A tryptophan flanked by an arginine and a pair of lysines marks this site on a Cressdnaviricota capsid protein. It sits at the end of a strand, in a region rich in basic side chains, with a helix nearby. The binder is an 84-residue minibinder. All structures here are predicted, and every outcome is computed from them rather than measured.

Target sequence: MPKKFRRGKTRVDKTQNKRLKTLENMVYKTMENKQINYKNVNLAISSSGVIDNQFLQVQVGPNDGAIQGDPARIGNSITLYRQQYRFNFVGLNPDDLTGDRWNQVRCIIAEPLDGNQALLLSDVLEYSSYFTNNNLVFTSPYTTKTATNRRYKIHMDKTFELNATARGATRVIKHDVRWKKGKVVEFDGPGSEQVPTNHNMSIMFISDSGAVQHPSCSYAVRSTYKDA

Starting binder: HLSIDVEVDDPELGRRLQELAARFLQMMSDYEARGGRGPFTEEEQRIDNEAWNAIFDELDAALEDSDEEEVTLTKDYIQSPPHQ

Co-folded model of the target and the binder:
């Protein structure tokens, strides 16, 4: 006698994902033709911090069939309409008796509004360093000091804990930004210059882990644009 | 646990969008509380569809009324502690 086999709550998960996708589509009504896909896998997040500002690099090249399937830009600028960030943070293995039972992590997405230098964590946070017994970096307000002369916009700022679990702690964050008329991103001259001279976004990570093993993040960024 | 934030520069529109996000999350929580079951009757299905459509229609109207250049949607999946 055949019986129907059940598979947990897969149907509930699919329904919830459809509703979340509908919410995304209501927020983002325009799709653009070209997309850059960037990823980094198992990036270690130590108490020294780490910054990634290389995910909006667009090579000059032919209109089709860019290396790795990504398109290349035509000319010295692009119009950026959307960025989609997907983060998967993973804490320490609970069987690591020599490591921390949990770690604090702060992740910031920031945009420079003033020229071509990438932002440092010290450009954005009043207290930008971690020391033993000094964790002010995880609650630090943004700096208002004019001495840096840096103007910036914060797109995301999350502080959270990753604690030991039987399967390791995880935190998933999906962050999407849409620009209605688009943001013009410029590159220095013709040829092979692929680093933006403005709006070169940064992802900034820091934790309280000074040990041998660190919490990590695997992440992807998709940028949607047109040639300007 | 899922947190949803919809952000814009206009604080009044931002507050309105956050209220809609909270209603959205409540609808998801209600469906999960039913074990992903229902609506079972034609009338229950109609009511459910109208509730979802109301949220989406209000969201669309709020965004249509605005000249907001930048809109941000953040979904944050907060994991429960393992002592369950």
């Amino acid at each position: 006698m055949p019986k129907k086999f059940r598979r947990g709550k897969t149907r509930v998960d699919k329904t919830q994902n459809k509703r979340l996708k509908t919410l995304e589509n209501m927020v983002y009504k325009t799709m653009e033709n070209k997309q850059i896909n960037y990823k980094n896998v198992n990036l270690a997040i130590s108490s020294s911090g780490v910054i990634d500002n290389q995910f909006l690099q667009v090579q000059v090249g032919p209109n089709d069939g860019a290396i790795q399937g990504d398109p290349a830009r035509i000319g010295n600028s692009i119009t950026l309409y959307r960025q989609q960030y997907r983060f998967n943070f993973v804490g320490l293995n609970p069987d690591d008796l020599t490591g921390d039972r949990w770690n604090q992590v702060r992740c910031i997405i920031a945009e420079p509004l003033d020229g071509n230098q990438a932002l440092l964590l010290s450009d954005v946070l009043e207290y930008s360093s971690y020391f033993t017994n000094n964790n002010l970096v995880f609650t630090s307000p943004y700096t208002t000091k004019t001495a840096t002369n840096r103007r910036y916009k914060i797109h995301m700022d999350k502080t959270f804990e990753l604690n030991a679990t039987a399967r390791g702690a995880t935190r998933v964050i999906k962050h999407d930004v849409r620009w209605k008329k688009g943001k013009v991103v410029e590159f220095d001259g013709p040829g092979s210059e692929q680093v933006p001279t403005n709006h070169n976004m940064s992802i900034m990570f820091i934790s309280d882990s000074g040990a041998v093993q660190h919490p990590s993040c695997s992440y992807a960024v998709r940028s949607t644009y047109k040639d300007a | 646990h899922l947190s949803i934030d919809v952000e814009v520069d206009d604080p009044e529109l931002g507050r309105r969008l956050q209220e809609l996000a909270a209603r959205f999350l409540q609808m998801m929580s209600d469906y999960e509380a039913r074990g992903g079951r229902g609506p079972f009757t034609e009338e229950e299905q109609r009511i459910d569809n109208e509730a979802w459509n109301a949220i989406f229609d209000e969201l669309d109207a709020a965004l249509e009324d605005s000249d907001e250049e930048e809109v941000t949607l953040t979904k944050d999946y907060i994991q429960s502690p393992p002592h369950q």

At the start, the binder's second strand, from E70 to I78, pairs with the target strand running from V172 to the tryptophan, W179. The binder's helices lie against the target's helix, around R19, L23 and M26. All mutations below are in the binder, and the starting design is the first running best.

## Variant 1

With A51->F/L73->I/Q79->I, computed binding goes down. In the starting design, A51 has no stable partner and Q79 hydrogen-bonds to target T170. L73 pairs its backbone with target D176 and rests its side chain on target L23, E24 and Y28. Isoleucine branches closer to the backbone and might fit there differently, but the variant has no reliable pose to show this. The mutations are dropped.

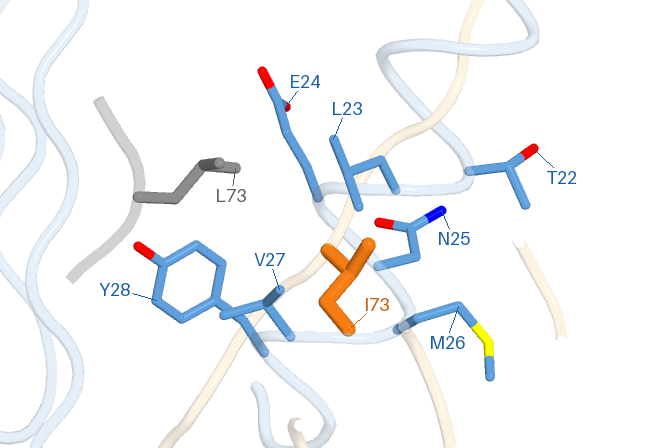
L73->I, overlaid on the earlier pose near target L23, E24 and Y28, with the old side chain gray, the new one orange and target residues blue. These views use one predicted model apiece and draw its polar contacts as dashes; some don't hold up in repeat predictions, and the text doesn't count them.

## Variant 2

D48->Y/D60->T/D76->E sharply reduces predicted binding. Binder D48 only grazes target R19, whereas D60 forms a salt bridge with target K29, and D76 with target K158 and R171. Threonine removes the charge at position 60, and glutamate holds the charge at 76 farther from the backbone. Either could disturb the pairing, though the new placement is too uncertain to tell.

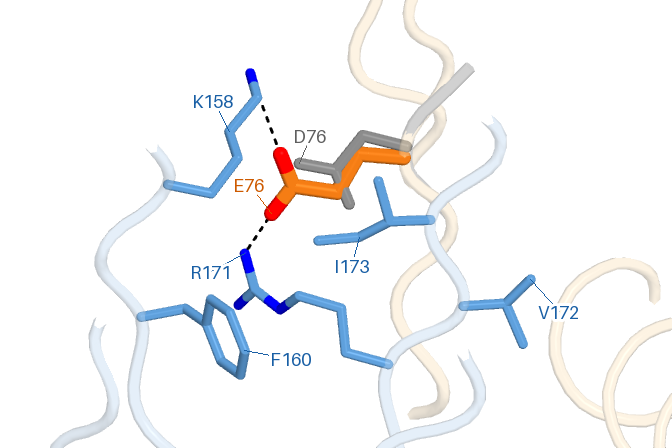
D76->E beside target K158, R171 and I173.

## Variant 3

Computed binding falls steeply for L63->S/E64->V/Y77->A. Binder L63 has little contact to lose, but valine cannot keep the salt bridge from E64 to target K29. Alanine can still pair through its backbone, yet it lacks the ring that Y77 lays on target V172 and K174. These losses are plausible causes, with no dependable pose to confirm them.

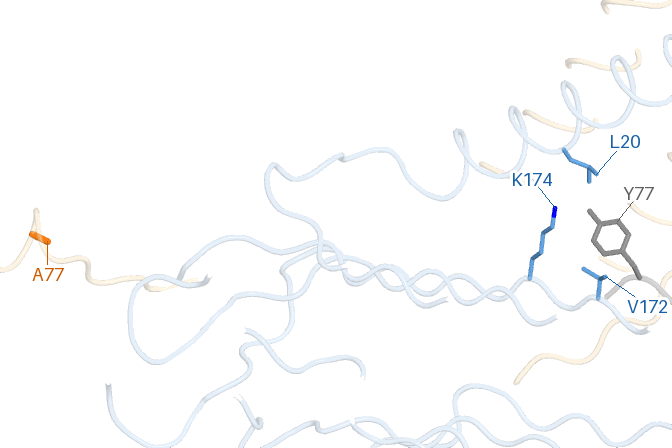
Y77->A, overlaid on the earlier pose near target V172 and K174.

## Variant 4

L63->V/E69->G/D76->V leaves predicted binding much reduced. Binder E69 normally lies against target K180 and K181 and hydrogen-bonds to the backbone of that loop. Glycine removes the side chain and adds flexibility, while valine at 76 gives up the acid facing target K158 and R171. The variant cannot be placed with confidence, perhaps because both ends of the paired strand are loosened.

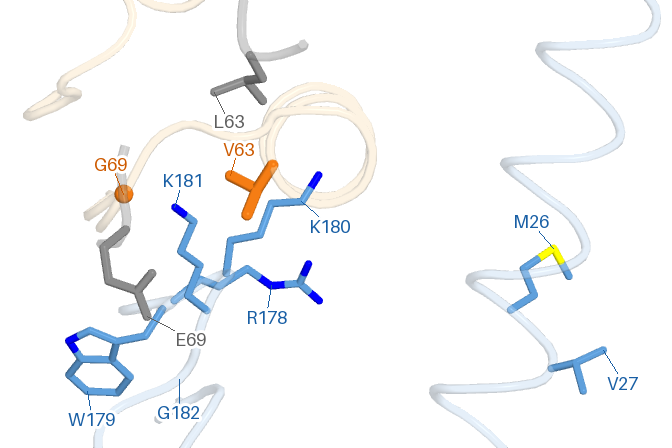
E69->G and L63->V, with target M26, V27, K180 and K181.

## Variant 5

For F56->V/L73->I/D76->T, computed binding goes down a long way. Valine offers less surface than F56, which covers target T22 and M26, and isoleucine again reshapes position 73. Threonine suits a strand but cannot replace the salt bridges of D76. That lost charge is a reasonable suspect, although no clear pose emerges.

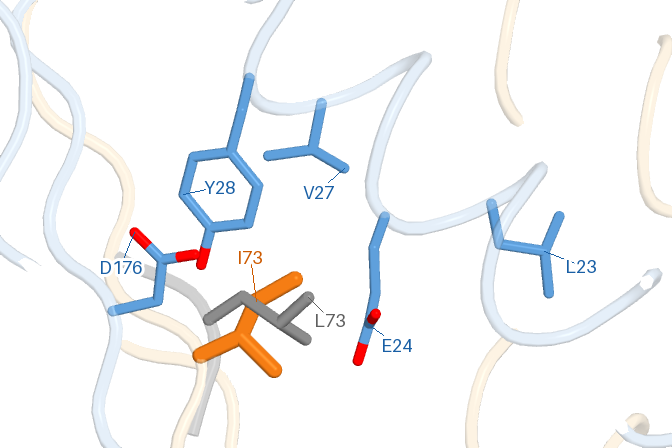
L73->I near target L23, E24, Y28 and D176.

## Variant 6

Predicted binding is greatly reduced by E32->Q/E70->Q/T72->D. Binder E32 is peripheral in the starting pose. E70 lies on target V177 and W179, forms a salt bridge with K153 and hydrogen-bonds to H155 and W179. Glutamine keeps its shape but not its charge, and aspartate is a poorer strand former than T72, which rests on target H175. The new contacts are unresolved, so both explanations are tentative.

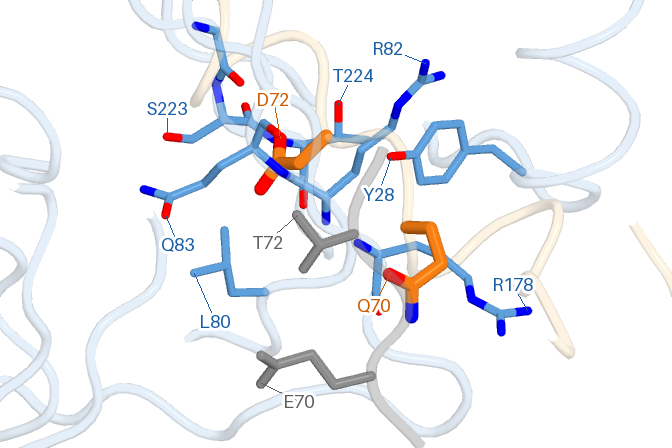
E70->Q and T72->D, overlaid on the earlier pose, with target Y28, R82, R178 and R222.

## Variant 7

F24->V/F56->E/T74->Y brings a large drop in computed binding. The binder's phenylalanines both lean on the target helix, F24 on R19, L20 and L23, and F56 on T22 and M26. Removing the rings probably weakens that arrangement, and a bulky tyrosine replaces the threonine that hydrogen-bonds to target H175. No convincing alternative pose appears.

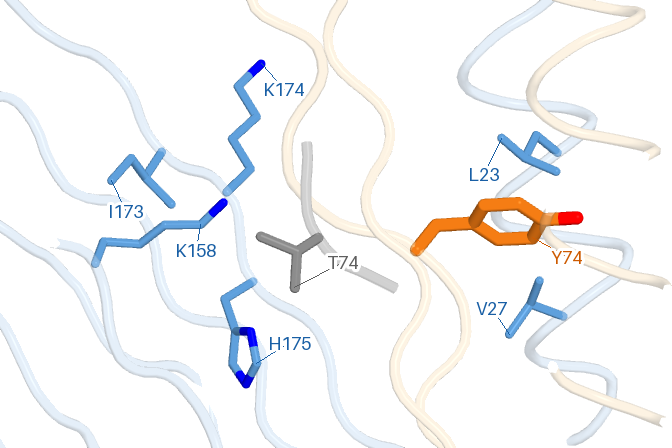
T74->Y, overlaid on the earlier pose near target K158, I173 and H175.

## Variant 8

With L63->R/E68->K/L73->M, predicted binding is far lower. Binder L63 and E68 only brush the target, the latter at K180, while methionine puts a more flexible chain where L73 meets the target helix. Adding positive charge beside so basic a surface may be unfavorable, but the modelled complex is too uncertain to show a specific repulsion.

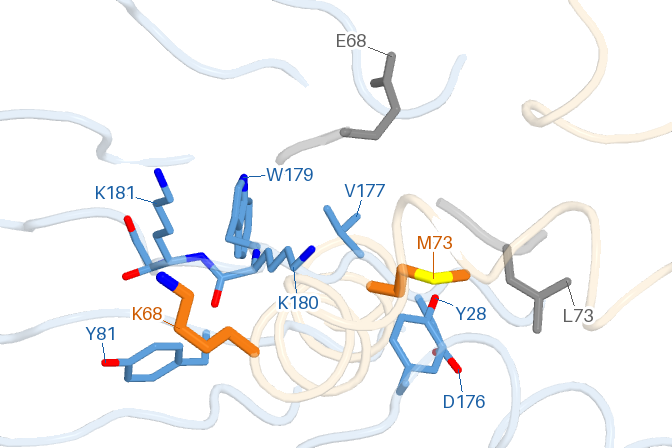
L73->M and E68->K, overlaid on the earlier pose near target Y28, D176, K180 and K181.

## Variant 9

Computed binding goes down heavily with E69->W/L73->N/I78->E. Tryptophan puts a large neutral ring where E69 meets the target's lysine-rich loop. Polar side chains replace L73, against target L23 and Y28, and I78, against target R171. Asparagine also tends to favor strands less than leucine does. No trustworthy pose separates these effects, and the starting design remains the running best.

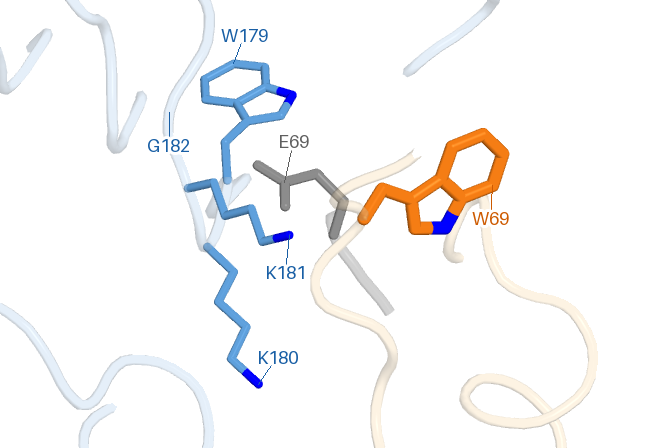
E69->W, overlaid on the earlier pose near target W179, K180 and K181.

## Variant 10

With A51->F/F56->E/E68->D, computed binding goes up sharply. The pose shifts, bringing the binder's helices onto the face of the target's sheet. F51 now lies on target R86 and A220, where a flat ring can cover both an arginine side chain and a small nonpolar residue. E56 forms a salt bridge with target R82, while D68 still only skims target K180. Elsewhere, binder L17 gains contact with target V172 and K174, and Q18 hydrogen-bonds to target T170.

A51->F and F56->E each appeared earlier in a losing variant, so their value seems to depend on the accompanying mutations. None of the three is isolated, and all carry forward in the new running best.

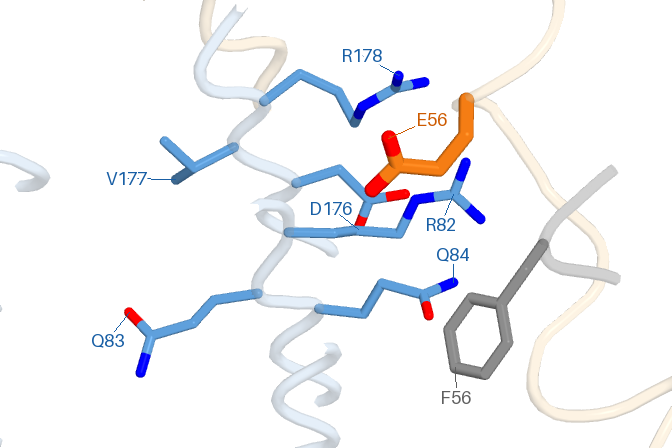
F56->E, with the old binder overlaid on the new pose, near target R82, Q84 and R178.

## Variant 11

A21->L/F51->V/E56->I greatly reduces predicted binding relative to the new running best. Leucine enlarges a side chain that scarcely reaches target N88. Valine removes the ring on target R86 and A220, and isoleucine cannot form the salt bridge with target R82. The variant has no reliable pose, which is consistent with those contacts helping to seat the helices.

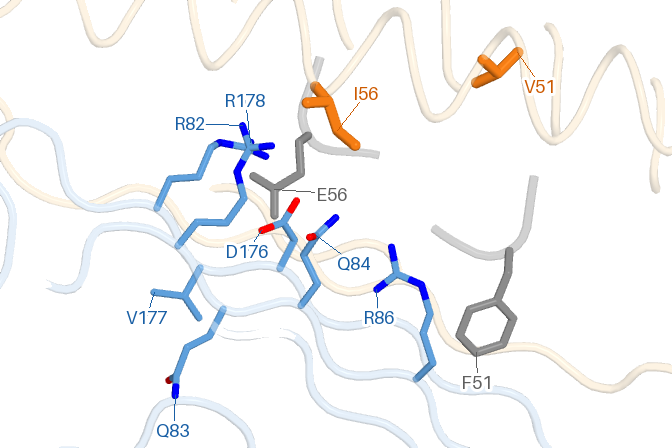
E56->I and F51->V near target R82, Q84 and R86.

## Variant 12

Computed binding drops markedly for F51->V/E70->I/Q79->I. V51 makes no lasting contact, apparently too short to stand in for the ring. I70 still lies on target V177 and W179, but loses the salt bridge to K153 and the hydrogen bond to W179. I79 gains a backbone hydrogen bond with target T170. The pose moves, however, and binder L17 and Q18 lose their contacts with the target, suggesting that the added strand pairing does not make up for the losses.

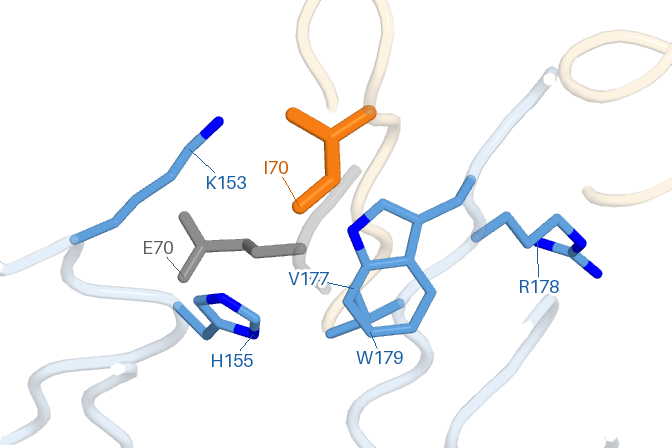
E70->I, with the old binder overlaid on the new pose, near target K153, H155, V177 and W179.

## Variant 13

G36->M/W52->Q/E69->T sends predicted binding far down. In the running best, W52 spreads across target Q84, R86, A220, V221 and R222, whereas glutamine only glances off the surface. T69 keeps the backbone pairing with target K180 but loses the other contacts of E69 with that loop, and M36 finds no stable partner. The pose shifts, and binder L17 and Q18 again lose their contacts. Removal of the broad indole ring is a likely contributor.

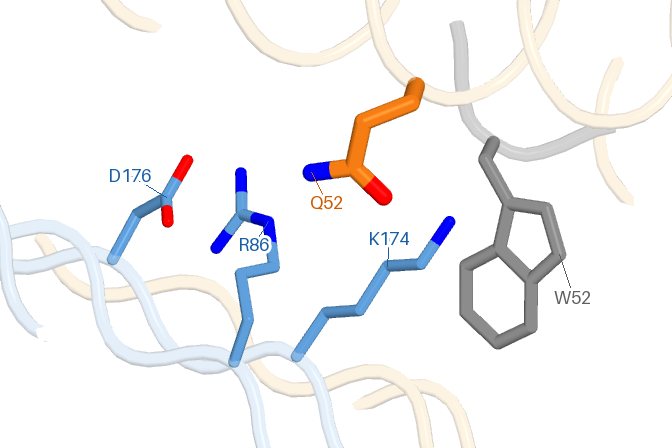
W52->Q, with the old binder overlaid on the new pose, near target R86, K174 and D176.

## Variant 14

Predicted binding is reduced with M28->I/E32->A/I78->V. I28 still rests on target K39, but A32 loses the salt bridge to that lysine, and the shorter V78 hardly reaches target R171. New contacts from binder L25 to target V41 and from Q79 to target T170 apparently do not compensate. Variant 10 stays the running best.

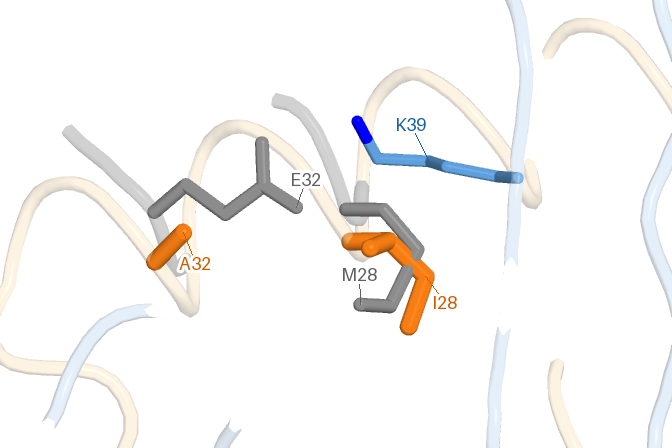
M28->I and E32->A beside target K39.

## Variant 15

Predicted binding is improved with A21->L/L59->E/L73->I. L21 now packs against target N88, which alanine scarcely reached. Position 59 trades contact with target D176 and R178 for a salt bridge to target R7, and I73 keeps the backbone pairing with D176. As the pose adjusts, binder Q18 gains contacts with target N88 and V172, while L17 leaves target K174 and W52 loses a backbone hydrogen bond to target Q84.

Better filling near N88 and the new charge pair may explain the gain. A21->L and L73->I also occur in losing variants, so the credit belongs to the combination, which is kept.

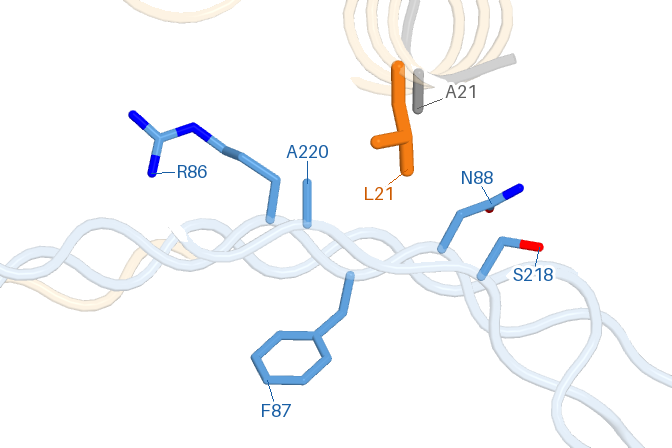
A21->L, with the old binder overlaid on the new pose, near target R86, N88 and A220.

## The resulting design

Variant 15 is the best overall, with a confidently predicted interface and computed binding far above that of the start. It carries A21->L/A51->F/F56->E/L59->E/E68->D/L73->I.

Final binder: HLSIDVEVDDPELGRRLQELLARFLQMMSDYEARGGRGPFTEEEQRIDNEFWNAIEDEEDAALEDSDDEEVTITKDYIQSPPHQ

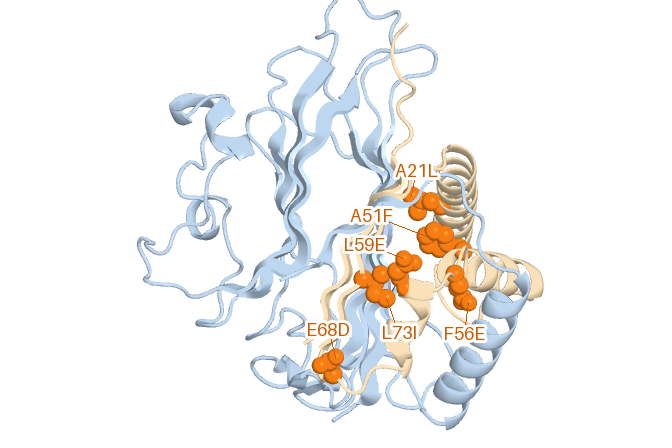
The whole final complex, with the target pale blue, the binder pale orange and the side chains that differ from the start as orange spheres.

## What this target wants

The predictions favor a binder strand paired with target V172 through K180, through the backbones of binder E69, V71, I73, K75 and Y77. Acids belong near its ends: E69 at the target's lysine-rich loop, E70 against target K153 and W179, and D76 against target K158 and R171. Every variant that replaces one of these fares much worse, though always alongside other mutations.

On the sheet face, the models favor large aromatics at binder positions 51 and 52, over target R86 and A220. Nonpolar side chains add cover, with L17 on target V172, L21 on N88, F24 on A220, and L25 and M28 on K39. Around them, binder acids meet target bases: E32 with K39, D48 with R222, E59 with R7 and E64 with R82. The role of binder E56 is less certain, since it ends up near target E24 and no longer pairs with R82.

The predictions argue against shrinking the rings at 51 and 52, neutralizing the paired acids and, more tentatively, adding positive charge near this basic surface. They also favor judging a mutation in context, since the same substitution can appear in both an improved and a poorer design.